# Redesigning a nanobody against phosphoglycolate phosphatase

The target is a bacterial phosphoglycolate phosphatase.

Target sequence: MTSSAPVRAVLFDLDGTLLDTAPDMIGALNALRDERGLEPLPFADLRPFVSHGSVALVRLGFPDATPSEFETLRQRFLELYGARIAEGTRPFPGTEALLDALEERRIPWGIVTNKPTRLTEALLEALELRHRACSVVCGDTFPERKPHPRPLLHAAAEAGAAPTQCLFVGDAQRDVLAARAAQMRALVARFGYIGPEDRVDSWPAHGWIDSPLDVLGWLDREADDPFLRR

Starting nanobody, numbered sequentially rather than by an antibody scheme: QVQLVESGGGLVQPGGSLRLSCAASGIIFNPSIRGWYRQAPGKQRELVARSLSEPFISYADSVKGRFTISRDNDKSTVYLQMNSLKPEDTAVYYCNIQKPYSYDGWEPNSWGQGTQVTVSS

Computed backbone of the complex, before any changes:
């Protein structure tokens, strides 16, 4: 089994990596707070937690909610978010050029996200991205989710690539650990939703990128130790 | 599965201080909700402090201004600094870690065995 092949498929986390979902997700949380007579929370305080979904955002927005109140608020958040799924959400700067370059090189690309299927499909359709992805694996596609490797392994199979020929790009520690467990190379999107307690430099990634276009420099590299850097 | 071990409890006079520690084994992914709970004899377990991150910390009203939750992610440890202790603070203290990884997914709660805090004259 060769570990030195060039990259033949690129797999992406969705929130905080491929798409900047913070405007609509934070907007939904603050719309929910408005419904309950509360002032909005600052965007900058919430942004680092967007990749962690409704559970994290609703806990941040309603820290004193009882378990039953919490679930009611979480369901209302999902309704509000679904109603605005793509109003402000856009690819990060450079993402469209990256995807075009991958497609020109005939390198398939896919999505592995913990976001539920219903929301993921609605978002990708609204942005006309669904038909371009070779695989879309969501948080409810399998019982296992990141950091378990199964979602990534499934996406690699759909892309027609061995794990050692795949590059996984994400903004969370669970993305790096999932990629490592799947025997894939991992890149960290530093432009994503990095929290104040994340020690990104300590994650066992192969590299760190500051723009989506930086991925292009990794396509011709051979597989290496995850901590290779200059 | 994360295993939790609390320490730092003991006997202390009113007005004294204690620092509880909760050492975690296994991988703790950020963000996670780190919390301290307590249970006095004959009472239900109650929340003392909860932290997701620095600006998102909550305390029970009875301990505000006296207790401080903190964490050291490099050591996988959660702390509870308890100052100005009162007899009413006497309880077994438990740490808890809850991991909100998805839109609707919770990991099972991890609890330690607890550490006894006794405040008596």
């Amino acid at each position: 089994m060769t570990s030195s092949a060039p990259v033949r498929a690129v797999l992406f986390d969705l929130d905080g990596t491929l798409l900047d979902t913070a405007p609509d997700m934070i907007g939904a949380l603050n719309a929910l707070r408005d419904e309950r007579g509360l002032e909005p929370l600052p965007f900058a305080d919430l942004r680092p937690f967007v990749s962690h979904g409704s559970v994290a955002l609703v806990r941040l927005g309603f820290p004193d909610a009882t378990p039953s109140e919490f679930e009611t608020l979480r369901q209302r958040f999902l309704e509000l978010y679904g109603a605005r799924i793509a109003e402000g959400t856009r690819p990060f700067p450079g993402t469209e050029a990256l995807l075009d370059a991958l497609e020109e090189r005939r390198i398939p690309w896919g999505i592995v996200t913990n976001k539920p299927t219903r929301l993921t499909e609605a978002l990708l359709e609204a942005l006309e991205l669904r038909h371009r992805a070779c695989s879309v694996v969501c948080g409810d596609t399998f019982p296992e989710r990141k950091p378990h490797p199964r979602p990534l392994l499934h996406a690699a199979a759909e892309a027609g690539a061995a794990p050692t020929q795949c590059l996984f790009v994400g903004d969370a520690q669970r993305d790096v650990l999932a990629a490592r467990a799947a025997q894939m190379r991992a890149l960290v999107a530093r432009f994503g939703y990095i929290g104040p307690e994340d020690r990104v430099d300590s994650w066992p990634a192969h590299g760190w990128i500051d723009s989506p276009l930086d991925v292009l420099g990794w396509l011709d590299r051979e597989a290496d130790d995850p901590f290779l850097r200059r | 599965q994360v295993q939790l071990v609390e320490s730092g409890g003991g006997l202390v006079q009113p007005g004294g201080s204690l620092r509880l520690s909760c050492a975690a084994s296994g991988i703790i992914f950020n963000p996670s909700i780190r919390g301290w709970y307590r249970q006095a004899p004959g009472k239900q377990r109650e929340l003392v402090a909860r932290s997701l991150s620095e600006p998102f910390i909550s305390y029970a009203d009875s301990v505000k201004g006296r207790f401080t939750i903190s964490r050291d992610n490099d050591k996988s440890t959660v702390y509870l600094q308890m100052n100005s202790l009162k007899p009413e603070d006497t309880a077994v203290y438990y740490c808890n870690i809850q991991k909100p990884y998805s839109y609707d997914g919770w990991e099972p709660n991890s609890w330690g065995q607890g550490t006894q805090v006794t405040v008596s004259s």

All structures and effects on binding described here are computed predictions, not laboratory measurements.

## Step 1: Pro31→Tyr

The starting nanobody is our first reference. Its Pro31, in CDR1, rests against the target's Phe49 and His52. Swapping it for tyrosine leaves predicted binding about the same, so the reference stands.

Tyr31 keeps both partners and hydrogen-bonds to the target's Gly195, Glu197 and Asp198, while binder Arg34 pairs with Glu197. However, binder Phe29 leaves target Pro147, and binder Ser102 loses its hydrogen bond to target Arg145. The gains and losses may cancel.

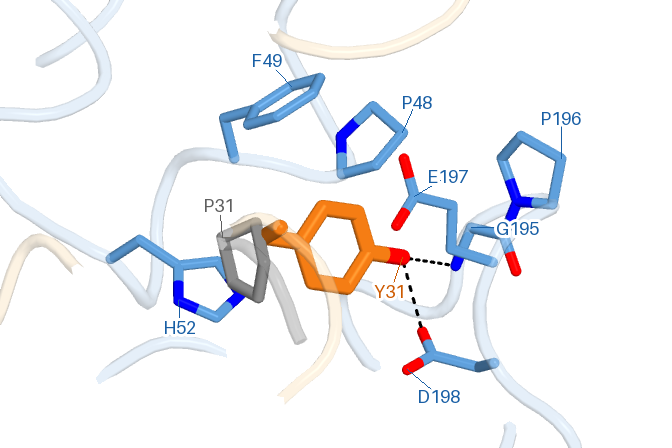
Pro31→Tyr near Phe49, His52, Glu197 and Asp198, with the old side chain gray, the new one orange and target residues blue. In every panel, a dashed line is a polar contact in that particular model; some don't hold up in repeat predictions, and the text doesn't count them.

## Step 2: Trp106→Pro

Trp106, in CDR3, lies against the target's Val55 and Phe70. With proline here, the model finds the nanobody about as likely to bind, and the swap is not kept.

The proline cannot be placed reliably, so there is no structural explanation for why losing such a large ring costs so little.

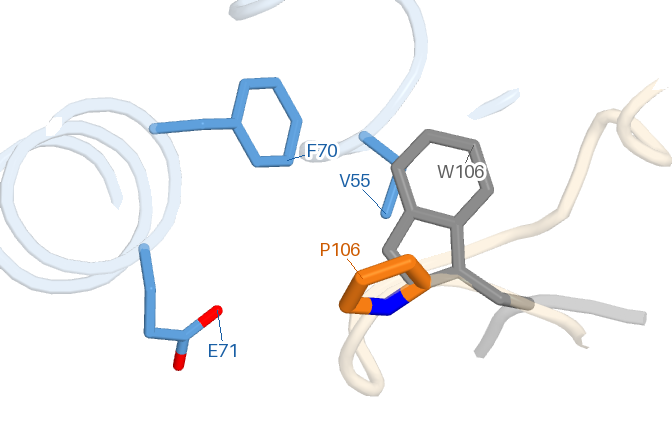
Trp106→Pro beside the target's Val55 and Phe70.

## Step 3: Phe56→Leu and Trp106→Pro

The same proline swap now comes with leucine in place of CDR2's Phe56, which covers the target's Asp45, Phe49 and Leu60. The pair is expected to reduce affinity and is dropped.

Neither new residue has a trustworthy modelled position. Since Pro106 alone was roughly neutral, suspicion falls on the smaller side chain at 56, though the swaps could interact.

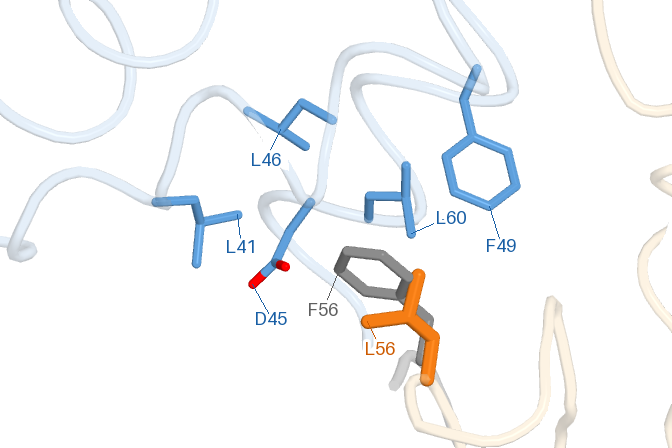
Phe56→Leu among the target's Asp45, Phe49 and Leu60.

## Step 4: Ser102→Gly

Ser102 of CDR3 packs against the target's Arg145 and hydrogen-bonds to it. Replacing it with glycine is predicted to improve binding, and this becomes the reference.

Gly102 only grazes the target, but its binder neighbor Tyr101 gains hydrogen bonds with Arg145, involving the backbone of each. Glycine's small size and flexibility probably let the loop settle more favorably.

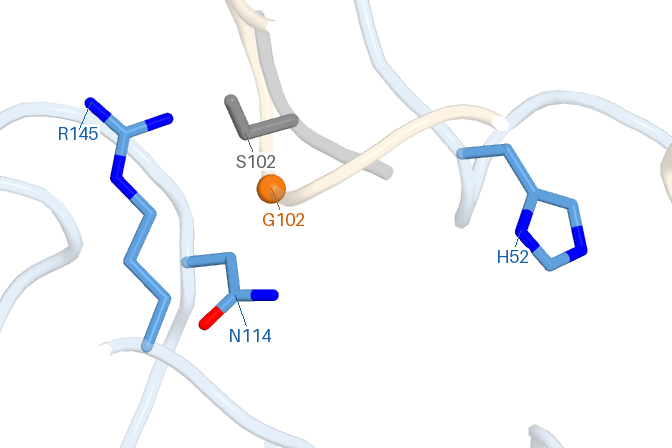
Ser102→Gly near the target's His52, Asn114 and Arg145.

## Step 5: Gly105→Glu

Further along CDR3, Gly105 just brushes the target's Val55 and Arg145. Glutamate here is expected to enhance affinity and joins Gly102 in the reference.

Glu105 forms a salt bridge with Arg145, a plausible source of the gain, since it puts negative charge beside a positive side chain. Binder Phe29 also picks up target Gln173, and binder Trp106 reaches target Arg59.

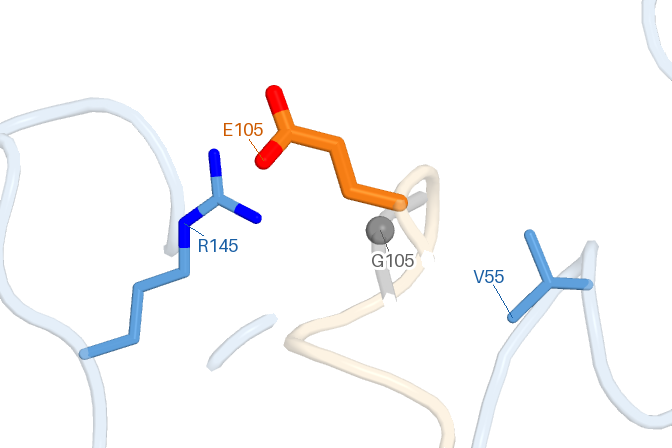
Gly105→Glu beside the target's Val55 and Arg145.

## Step 6: Tyr101→Leu

CDR3's Tyr101 lies along the target's Arg145, bonding to it through its own backbone, while its hydroxyl bonds to the backbone of target Pro143. Leucine is expected to hurt, so tyrosine stays.

Leu101 makes only glancing contact with the target's Asn114 and Arg145. It is hydrophobic, but lacks both the hydroxyl and the flat face that suits packing against arginine.

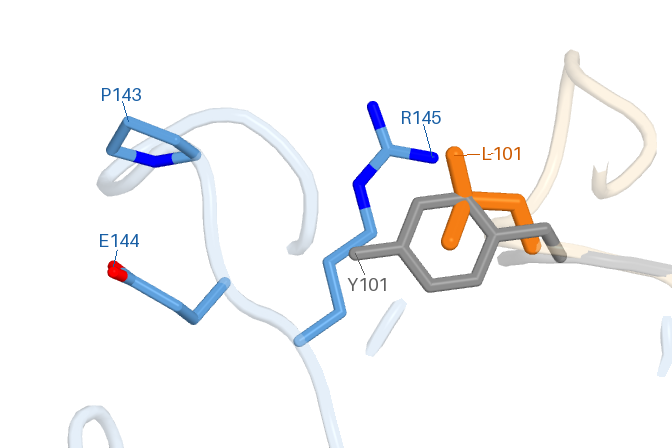
Tyr101→Leu by the target's Pro143, Glu144 and Arg145.

## Step 7: Tyr101→Lys

Next, lysine replaces the tyrosine that engages the target's Pro143 and Arg145. By the model, this nanobody is less likely to bind, and the reference is unchanged.

Lys101 hardly meets Arg145. Charge repulsion may contribute, but neutral leucine also lost ground, so the missing ring and hydroxyl are the simpler explanation.

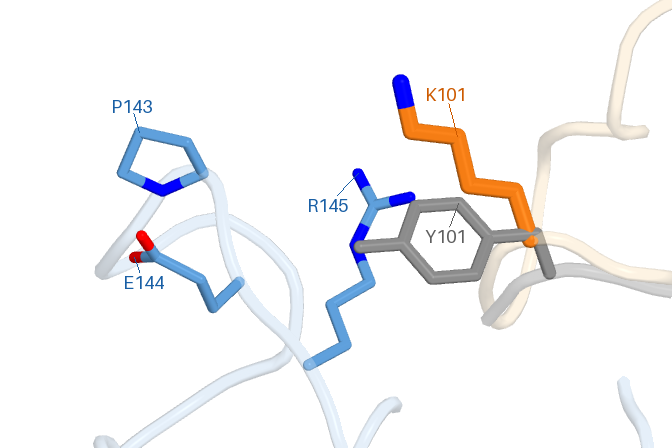
Tyr101→Lys by the target's Pro143, Glu144 and Arg145.

## Step 8: Tyr101→Glu

Glutamate puts the opposite charge in place of Tyr101, again against the target's Pro143 and Arg145. The swap is predicted to impair binding and is set aside.

Glu101 skims the target's Asn114, Arg145 and Lys146 without forming a salt bridge. With neutral, positive and negative replacements all falling short, this site seems to need tyrosine's shape and hydrogen bonding.

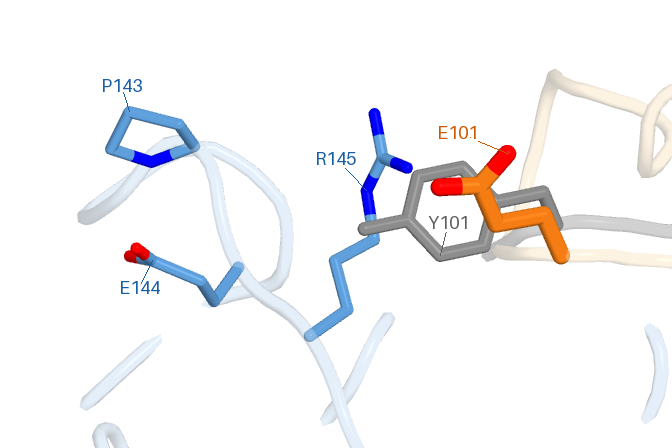
Tyr101→Glu by the target's Pro143, Glu144 and Arg145.

## Step 9: Arg50→His

Arg50, in CDR2, hydrogen-bonds to the backbone of target Pro63 and presses against the similarly charged target Arg59. Histidine makes the nanobody more likely to bind, by the model, and enters the reference.

His50 preserves the packing and the hydrogen bond while being mostly uncharged, which probably relieves repulsion. Nearby, binder Leu52 gains contact with the target's Ala56 and Arg59.

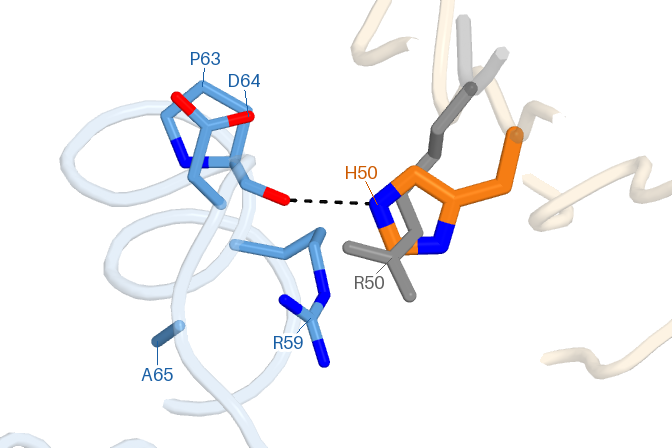
Arg50→His next to the target's Arg59 and Pro63.

## Step 10: Pro100→Phe

Pro100 of CDR3 sits against the target's Val55. Phenylalanine is expected to reduce affinity, so proline is retained.

Phe100 touches both Val55 and Ala56 of the target, but the interface shifts. Binder Tyr101 gains the target's Asn114 and Pro147 while losing its backbone bond to Arg145, and CDR1 loses contacts with the target's Gln173 and Glu197. A compact, rigid proline may be what holds CDR3 in place.

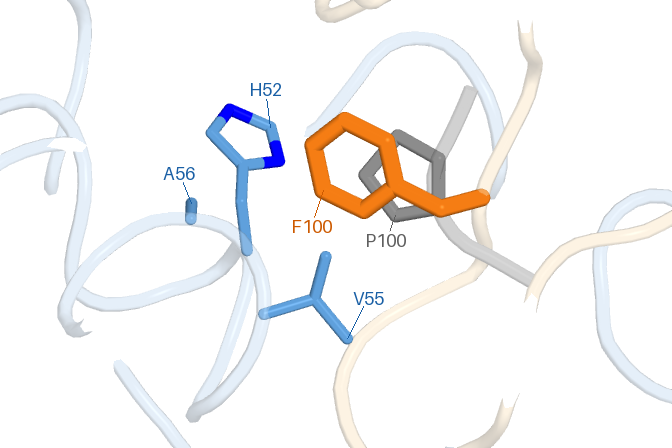
Pro100→Phe near the target's His52, Val55 and Ala56.

## Step 11: Phe56→Leu

This time leucine alone replaces Phe56, which in the current reference contacts the target's Asp45 and Leu60. The prediction is impaired binding, and Phe56 remains.

Leu56 holds only Leu60, and binder Leu52 slips off target Arg59. Leucine appears too small to span the patch, supporting the suspicion from step 3.

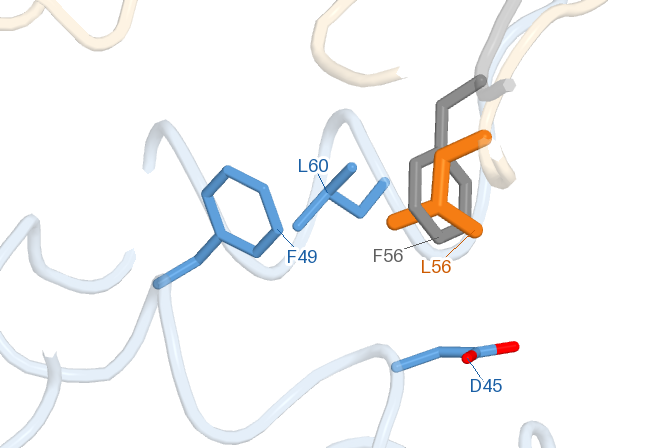
Phe56→Leu among the target's Asp45, Phe49 and Leu60.

## Step 12: Phe29→Ile and Glu105→Asp

Phe29 in CDR1 packs against the target's Pro147, Gln173 and Leu177, while CDR3's Glu105 pairs with target Arg145. Changing them to isoleucine and aspartate is expected to help, and both pass into the reference.

Ile29 keeps the hydrophobic partners, Pro147 and Leu177. Asp105 gives up the salt bridge and only lightly touches Val55 and Arg145, and a few contacts elsewhere disappear. The contacts do not explain the gain, and neither swap can be credited alone.

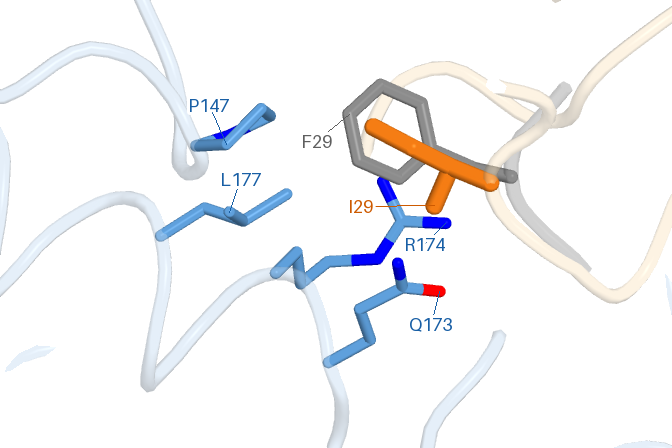
Phe29→Ile near the target's Pro147, Gln173 and Leu177.

## Step 13: Pro31→Tyr and Asp105→Glu

Tyrosine again replaces Pro31, which touches the target's Phe49 and His52, and glutamate replaces Asp105, loosely placed by target Val55 and Arg145. Together they are expected to hurt, and neither is kept.

Tyr31 makes the hydrogen bonds seen in step 1, and Glu105 restores its salt bridge. Yet binder residues Ile29, His50 and Leu52 lose packing with the target's Leu177, Arg59 and Ala56, respectively. The added polar contacts may not repay that loss, though the responsible swap is unclear.

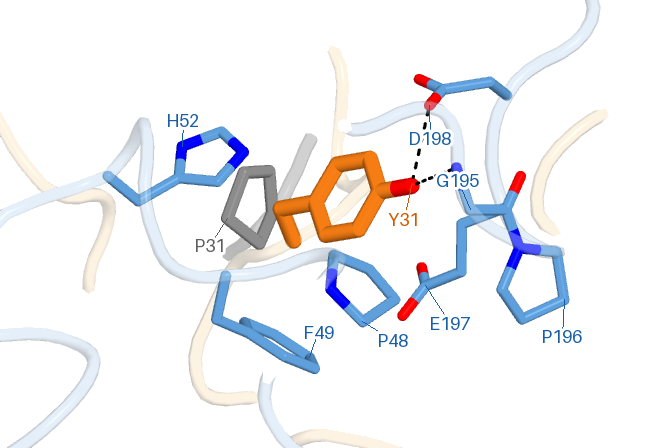
Pro31→Tyr near the target's Phe49, His52, Glu197 and Asp198.

## Step 14: Ser53→Thr and Tyr101→Asp

CDR2's Ser53, against target Phe49, becomes threonine, and Tyr101, bonded to target Pro143 and Arg145, becomes aspartate. The model rates this nanobody far less likely to bind, so the reference holds.

Thr53 still meets Phe49. Asp101 turns to the target's His52 for a hydrogen bond and Arg174 for a salt bridge, abandoning tyrosine's partners. Packing against the target's Asp45 and Glu197 also thins. Steps 6 to 8 make losing tyrosine the likelier cause, but threonine may contribute.

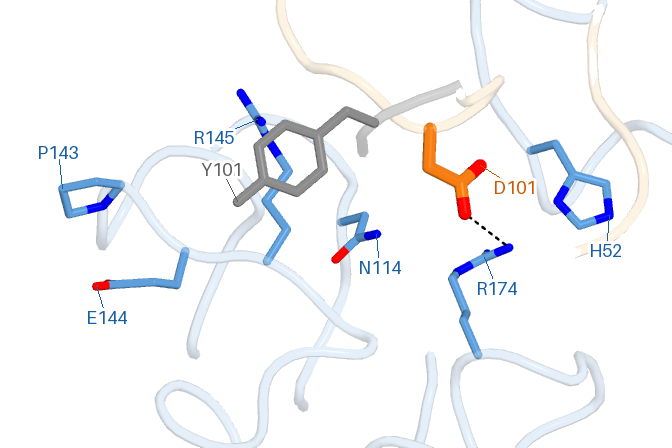
Tyr101→Asp amid the target's His52, Pro143, Arg145 and Arg174.

## Step 15: Pro100→Phe

Phenylalanine is tried in place of Pro100 again, now with Ile29 and Asp105 present and the proline still against target Val55. Affinity is expected to fall sharply, and the swap is discarded.

Phe100 now touches target Ala56 instead of Val55. Binder residues Leu52, Ser58 and Arg71 lose packing with the target's Ala56, Asp64 and Glu197, respectively. As in step 10, the bulky ring seems to unsettle the wider interface.

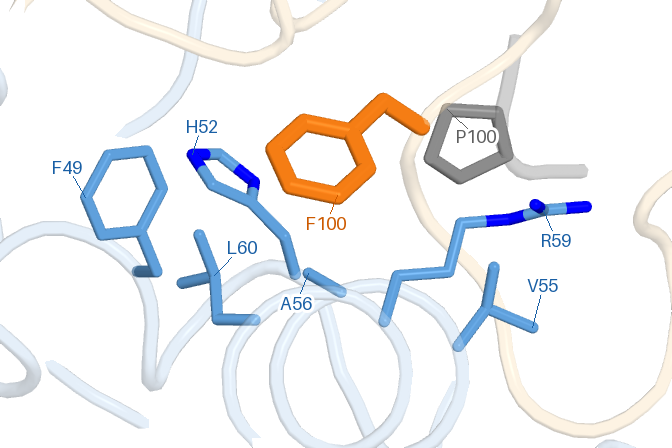
Pro100→Phe near the target's Val55, Ala56 and Arg59.

## The resulting design

The best design is the reference from step 12, carrying Phe29→Ile, Arg50→His, Ser102→Gly and Gly105→Asp. It is predicted to bind far better than the starting nanobody, with a confidently modelled interface.

Final sequence: QVQLVESGGGLVQPGGSLRLSCAASGIIINPSIRGWYRQAPGKQRELVAHSLSEPFISYADSVKGRFTISRDNDKSTVYLQMNSLKPEDTAVYYCNIQKPYGYDDWEPNSWGQGTQVTVSS

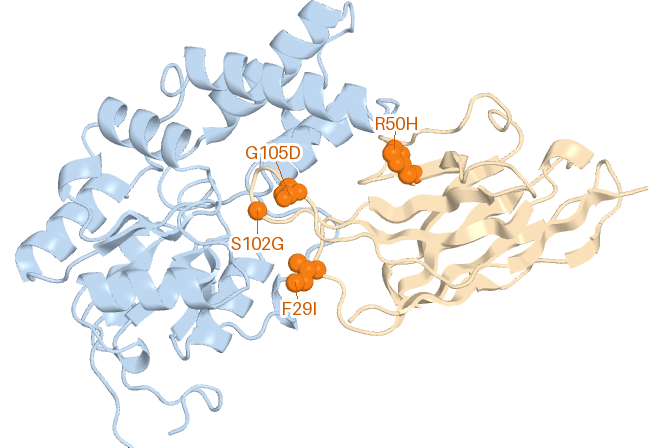
The final complex, with the target pale blue, the binder pale orange and side chains that differ from the start as orange spheres.

## What this target wants

The predictions favor a CDR3 fitted closely around the target's Val55 and Arg145: compact proline at 100, tyrosine at 101, flexible glycine at 102 and an acidic residue at 105. In the final model, it is binder Asp104 that forms the salt bridge to Arg145. Binder Tyr103, never varied, packs among the target's Met25, Gly53, Ser54, Lys115 and Pro116. Trp106 covers target Val55 and Phe70, although replacing it alone changed little.

In CDR2, they favor an aromatic ring at 56 against the target's Leu41, Asp45 and Leu60, and a largely neutral hydrogen-bonding residue at 50 beside target Arg59. In CDR1, a hydrophobic residue at 29 suits target Pro147 and Leu177, and tyrosine offers no advantage over Pro31. The framework's Arg71 and Asn73, both untested, hold target Glu197.

The predictions argue against bulk at 100, replacing Tyr101, shrinking Phe56 and placing positive charge beside target Arg59. They also suggest that extra hydrogen bonds or salt bridges are worth little when they come at the cost of existing packing.